# Minibinder design against toxin HigB-2

The target is toxin HigB-2 from Methanosarcinales.

Target sequence: MVDVKFEAVPEFRKELKKLSKKYRSLNNDFENFQKVLTKTLPNHTSGTFEISGLGANVKTPIYKVKNFRSRDFRGKGCRSGFRIIYAHMQDSEKIIFIEIYHKSNKSNHVVETIKKYFEEI

Starting minibinder sequence: DEEEDYLRALENMSHEDAYYLQLAWYFYERNGGRVSDAKLRAAIRSFFGDEDSDEARRFERIARRYLRRWARRRAQ

Folding the sequences together gives this model.
Amino acid sequence: MVDVKFEAVPEFRKELKKLSKKYRSLNNDFENFQKVLTKTLPNHTSGTFEISGLGANVKTPIYKVKNFRSRDFRGKGCRSGFRIIYAHMQDSEKIIFIEIYHKSNKSNHVVETIKKYFEEI
Amino acid sequence: DEEEDYLRALENMSHEDAYYLQLAWYFYERNGGRVSDAKLRAAIRSFFGDEDSDEARRFERIARRYLRRWARRRAQ
């Protein structure tokens, strides 16, 4: 059993705080997601896809979760519309959360935030 | 299809039941929908360390119910 370390960039924490004011179950939904991910790693959860097109200098694998389950969206289940972006540091089994958004507010993730933390020289 | 059945089942579950169902779907998907008792027991040991803990028993109950359902839907 591998211990997984969860971290988050400041942008993710800000976004989560903002969304959780509107979506009261979101913090519990996120804790549930982390618990699931702890059991599945080094594999990712269903409905999680690696992001492409980040340029040659982003070496760390970056993932987008599309099937995020939210209790506040009763009758919608994993079709909640939330998206989570995270990096998987495979050598250390560390997950770094980069962005969380609802698709009603944004159509896509922000590449600049990913590059800020994971672009290498 | 079985993925739609999975997604609908999650819609009304408690956080605890949803945790176990998500693990069951992960197991089902990774085995290409071809599950066996031996594989399920191995997955239980992998997730929970043994087969006899409260978590392992709760997971097994949910997994056996839904794996059977999903296998039937795949055959349709």

All structures and binding outcomes described here come from computation, and none has been measured.

## E29→D

E29→D, in the binder's second helix, leaves predicted affinity essentially unchanged. The glutamate hydrogen-bonds to S46 in a target loop, whereas the shorter aspartate only grazes it. Binder W25 also loses its hydrogen bond to that serine, so these bonds appear to be dispensable. The starting design remains the current lead.

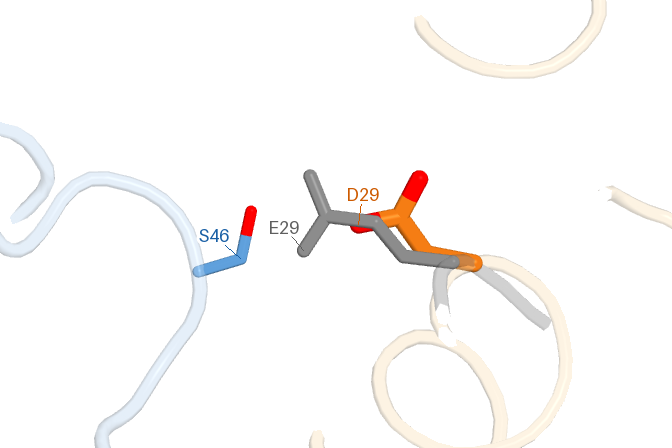
E29→D beside target S46, with the old side chain in gray, the new one in orange and the target in blue. Throughout, dashed lines are the polar contacts of just the one model drawn; the text counts only contacts that most of the models share.

## Q22→Y

With Q22→Y, also in the second helix, the variant ranks lower. Tyrosine keeps the glutamine's contact with target V36, and adds packing and a backbone hydrogen bond at target R69. However, binder M13 and H15 lose their hydrogen bonds to R69, and H15 shifts from target D29 to N32. The ring may gain its contacts at its neighbors' expense. Q22 stays.

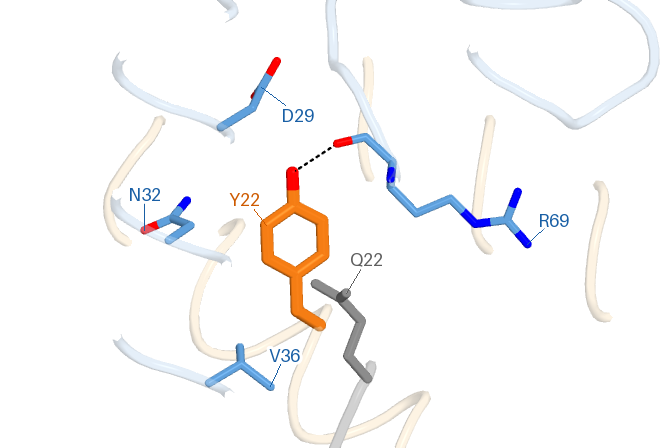
Q22→Y with target D29, N32, V36 and R69.

## F48→L

F48→L, in the third helix, is expected to reduce affinity. The phenylalanine only brushes target K39, and leucine makes no lasting contact with the target. So light a contact hardly explains the result, and the ring may also support the binder's own fold. The substitution is dropped.

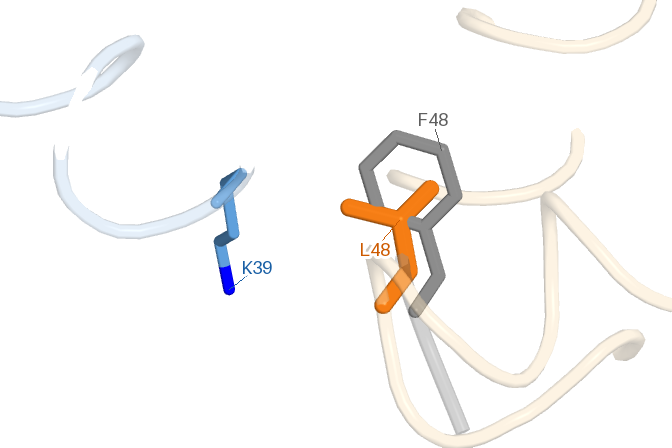
F48→L near target K39.

## E11→S

Predicted affinity increases sharply with E11→S, in the first helix. The glutamate lies along the target loop at G75, K76 and G77, while serine rests against target R74. Binder E3 gains a salt bridge to target R69, and binder L7 now packs against that arginine. Binder M13 and H15 give up their hydrogen bonds to R69, and H15 forms one to target N32.

A small, neutral side chain probably lets the helix settle differently against the loop. This variant becomes the current lead.

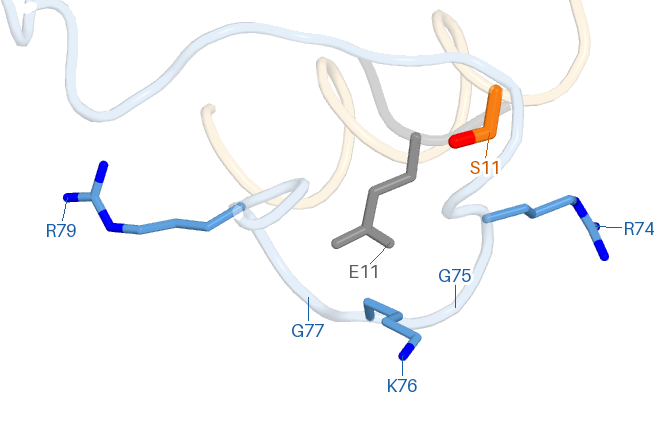
E11→S with target R74, G75, K76, G77 and R79.

## F48→V

The variant carrying F48→V ranks far lower than the current lead. In the lead, F48 lies against target K39, but valine makes only a glancing contact with target M1. Binder S11 also loses target R74. Valine is probably too short to cover the lysine's hydrocarbon stem, and its branched shape is less suited to a helix. F48 is retained.

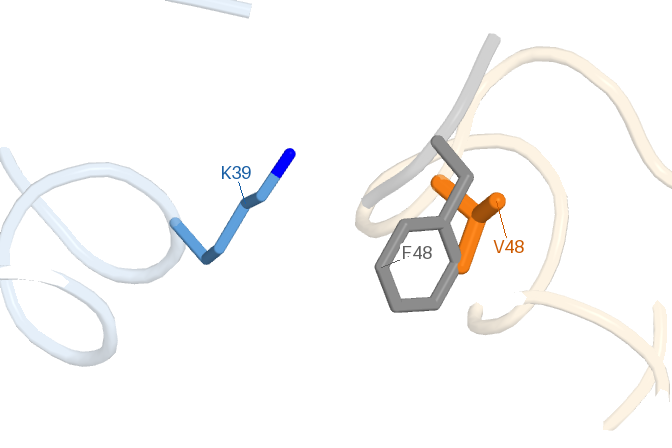
F48→V beside target K39.

## F48→L with S11 in place

On the lead containing S11, F48→L causes a large decrease in predicted affinity. Leucine scarcely reaches target K39, and the salt bridge from binder E3 to target R69 disappears. Leucine is hydrophobic and forms helices readily, so the position seems to need the size or flat face of the ring. The lead is unchanged.

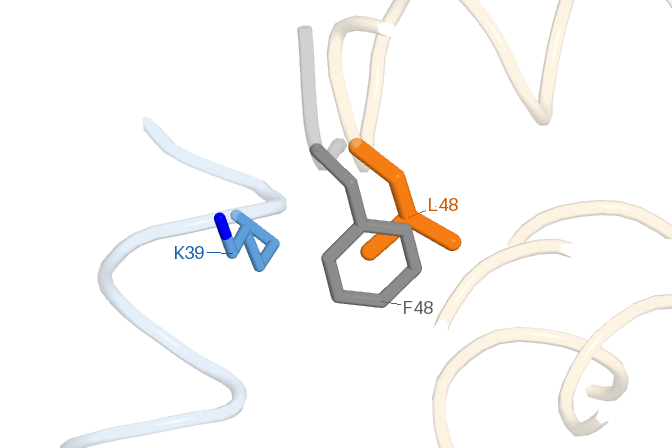
F48→L in the S11 background, with target K39.

## S11→D

S11→D is expected to reduce affinity. Aspartate leaves target R74 and hydrogen-bonds to the backbone of target G75 and G77. Binder L7 and L10 find new loop contacts, but the links from binder E3 and L7 to target R69 are lost, as is the bond from binder H15 to target N32.

Both acidic residues at this position rank below serine, even though the loop is basic. They may hold the helix in a less favorable placement. S11 is kept.

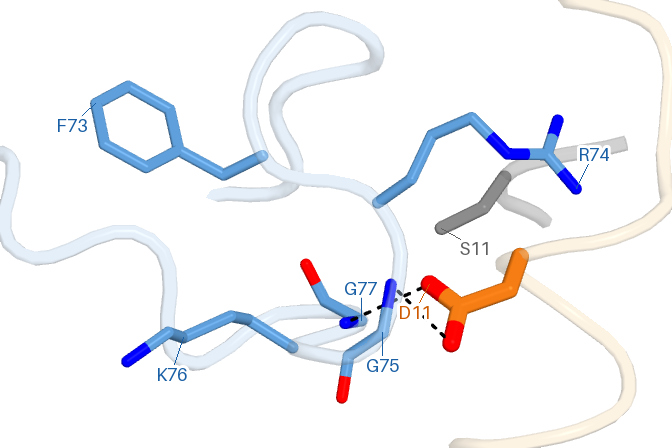
S11→D with target F73, R74, G75, K76 and G77.

## E29→K

Predicted affinity decreases with E29→K. Lysine loses the hydrogen bond to target S46 and finds no steady partner. The first helix also rearranges, with binder E3 and L7 leaving target R69 and binder S11 leaving target R74. Since aspartate gives up the S46 bond at no evident cost, a likelier cause is the added positive charge near a target rich in lysine and arginine. E29 stays.

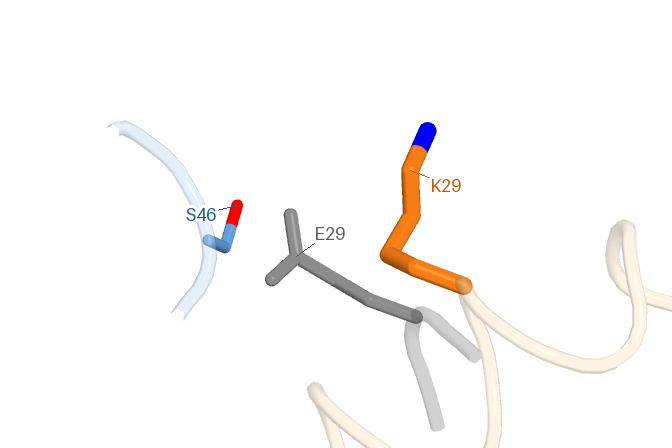
E29→K near target S46.

## L7→G

L7→G, in the first helix, ranks higher. Leucine sits against target R69 and G77, whereas glycine only skims target G75, G77 and C78. Its neighbors gain contacts: binder E3 and Y6 meet target C78, and binder S11 hydrogen-bonds to the backbone of target G75. Binder Q22 loses its contact with target V36.

Glycine usually destabilizes a helix, but removing the side chain here may let the target loop come closer. The variant, with G7 and S11, becomes the current lead.

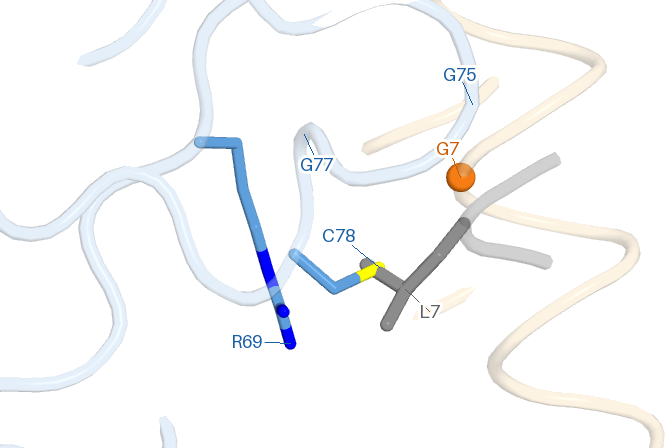
L7→G with target R69, G75, G77 and C78.

## Y19→F

Y19→F, in the second helix, makes no appreciable difference to predicted affinity. Both rings lie against K35 and V36 on a target helix, and phenylalanine also reaches target K39. The hydroxyl therefore seems to contribute little. The lead keeps Y19.

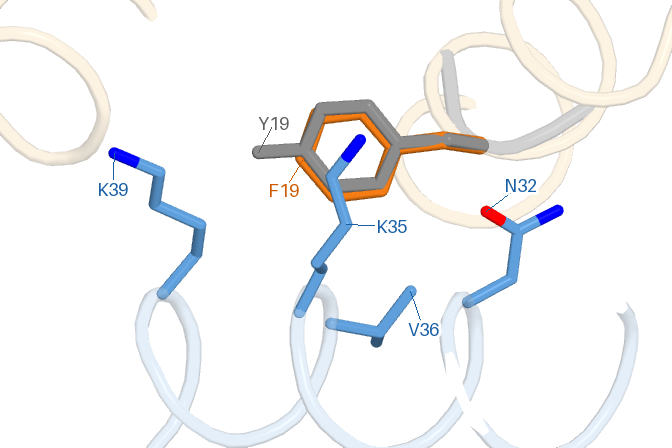
Y19→F with target N32, K35, V36 and K39.

## Q22→R

Predicted affinity decreases steeply with Q22→R. Glutamine rests against target R69 in the lead, but the arginine variant cannot be placed reliably on the target, so its contacts are unknown. Repulsion from target R69 and nearby R71 is a plausible cause. The substitution is not adopted.

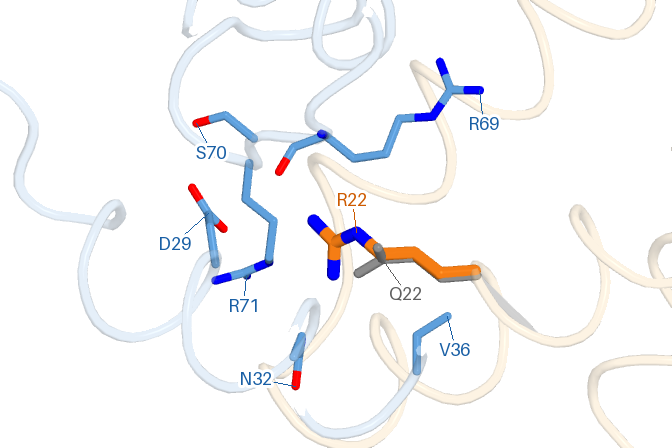
Q22→R overlaid on the earlier design's pose, with target D29, N32, V36, R69, S70 and R71.

## R30→V

The R30→V variant, altered in the second helix, ranks about level with the lead. Arginine lies against target N43, and valine has no persistent target contact. Elsewhere, binder A18 gains a contact with target R71. The N43 interaction appears to be peripheral, and R30 is left in place.

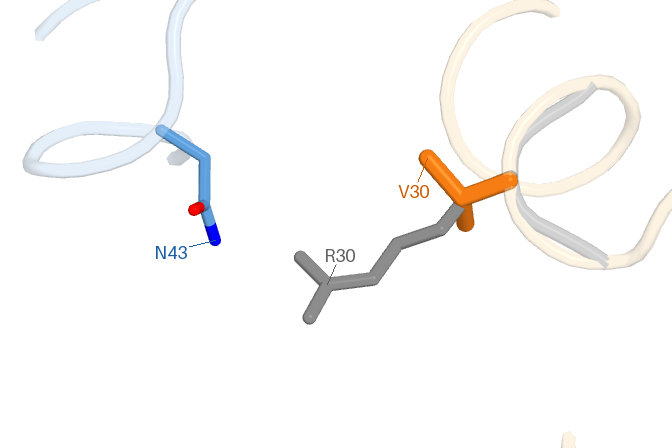
R30→V beside target N43.

## L23→K

L23→K, in the second helix, is expected to reduce affinity greatly. Leucine fits against target V36 and K39, and with lysine the complex has no dependable predicted arrangement. The substitution probably puts a charge on a hydrophobic patch, right beside another lysine. L23 is retained.

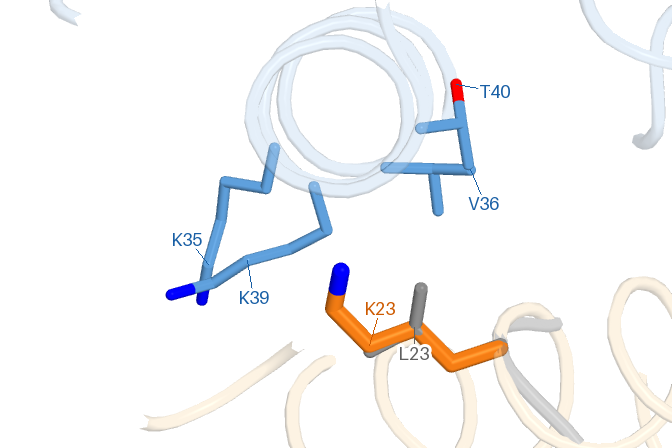
L23→K superimposed on the earlier design's pose, with target K35, V36, K39 and T40.

## L23→Y

L23→Y also ranks far lower. Again, leucine's contacts with target V36 and K39 give way to an uncertain binding mode. Tyrosine is uncharged, so charge alone cannot explain both results at this position. The site likely needs a compact, nonpolar side chain, and the lead stays as it is.

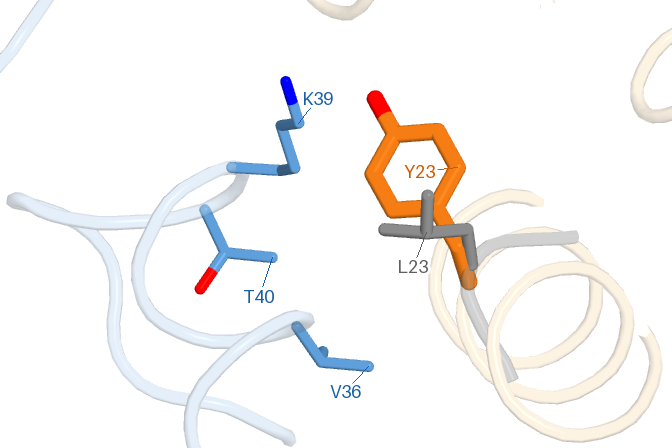
L23→Y overlaid on the earlier design's pose, with target V36, K39 and T40.

## Y19→L

With Y19→L, predicted affinity decreases. Leucine still touches target K35 and V36, and binder Q22 regains V36, but binder H15 loses a hydrogen bond to the backbone of target N28. Given that phenylalanine is tolerated, a broad aromatic face probably covers this stretch of target helix better than leucine can. Y19 stays.

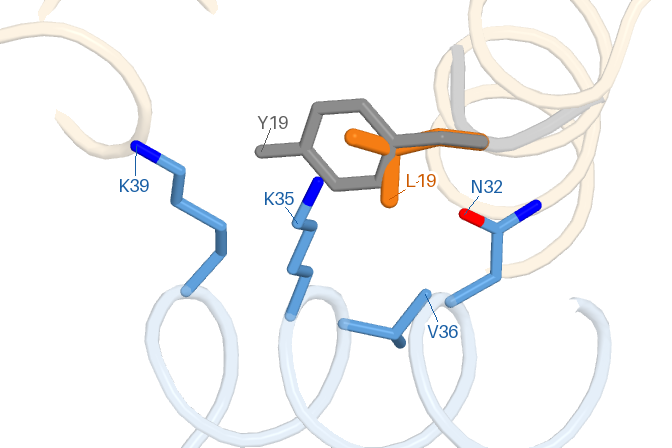
Y19→L with target N32, K35, V36 and K39.

## W25→Q

The variant with W25→Q, in the second helix, ranks lower. Tryptophan has only slight contact with target R69, while glutamine hydrogen-bonds to it, and binder Y19 gains a contact with target N32. These additions do not account for the decline, which may reflect the loss of the large ring's bulk. W25 is kept.

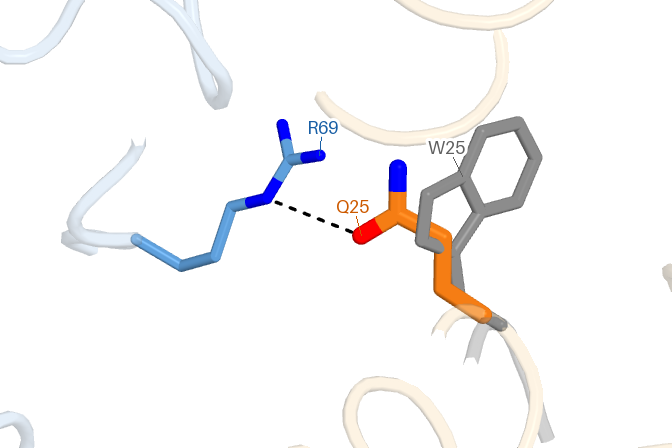
W25→Q beside target R69.

## Q22→Y with G7 and S11 in place

On this lead, Q22→Y leaves predicted affinity about where it was. Glutamine contacts target R69, and tyrosine extends that to target F33, V36 and T45. Binder H15 gains contacts too, but binder Y6 loses target C78, and binder L10 loses target R69 and R71.

As in the starting design, the ring seems to trade contacts with other residues, although here the exchange comes out even. The lead keeps Q22.

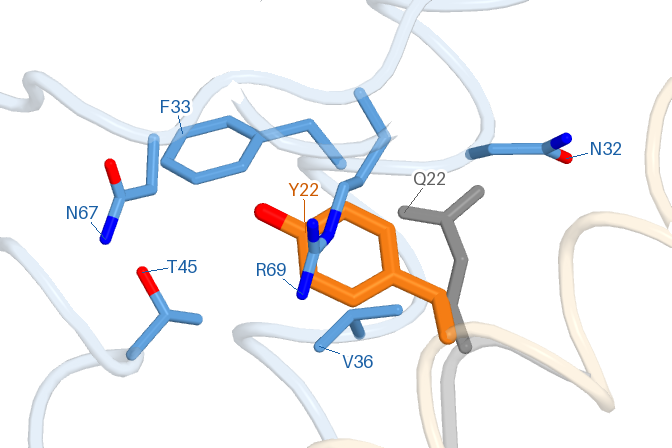
Q22→Y with target N32, F33, V36, T45, N67 and R69.

## Y6→F

Y6→F, in the first helix, is expected to enhance affinity. Tyrosine touches target R69 and C78. Phenylalanine keeps R69, while binder L10 takes up the contact with C78. Binder E3 leaves C78, and the hydrogen bonds from binder S11 and H15 to the backbone of target G75 and N28, respectively, are lost.

The contacts do not clearly explain the gain, though a ring without a hydroxyl may be easier to bury against the arginine's stem. This variant becomes the current lead.

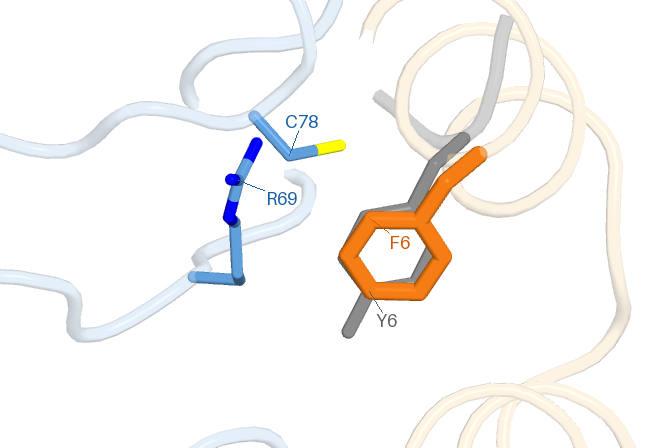
Y6→F with target R69 and C78.

## The design with Y6→F, L7→G and E11→S

The best design overall combines these three substitutions, all in the first helix. It ranks far higher than the starting design, and its interface is predicted with confidence.

Final sequence: DEEEDFGRALSNMSHEDAYYLQLAWYFYERNGGRVSDAKLRAAIRSFFGDEDSDEARRFERIARRYLRRWARRRAQ

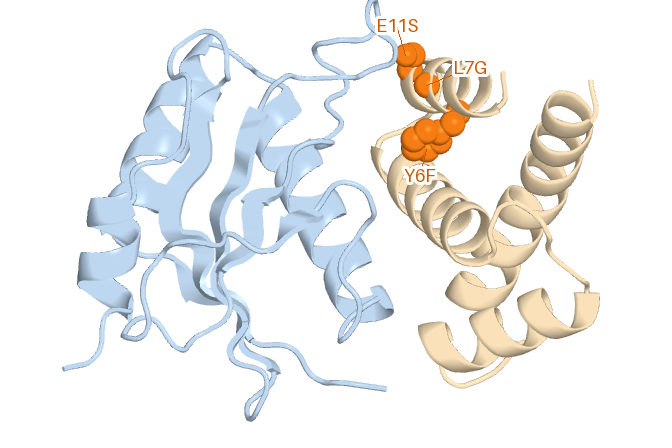
The whole final complex, with the target in pale blue, the binder in pale orange and the side chains that differ from the start as orange spheres.

## What the predictions favor against HigB-2

Along the target's basic loop region, from R69 to R79, the predictions favor a close-fitting first helix. Binder E3 forms salt bridges with target R69 and R79, F6 and L10 provide nonpolar packing against R69, and L10 also meets target C78. The backbones of binder S11 and M13 hydrogen-bond to target R74 and R71, respectively. Glycine is preferred to leucine at binder position 7, and serine to either acidic residue at position 11.

On the target helix spanning N28 to T40, the predictions favor mainly hydrophobic side chains of the proper shape: an aromatic ring at binder position 19 over target K35 and V36, with leucine at 23 and phenylalanine at 48 against target K39. Binder H15, F47 and Y26 also contact this helix, at N28 and N32, K39 and T40 respectively, but their side chains are untested. The polar contacts from binder positions 29 and 30 to target S46 and N43 appear less important.

The predictions argue against the positive charges tried at binder positions 22, 23 and 29, tyrosine at 23, smaller aliphatic residues at 19 and 48, and glutamine in place of W25. They also give no reason to pursue extra contacts for their own sake, since new hydrogen bonds at positions 11, 22 and 25 each accompany a lower-ranking variant.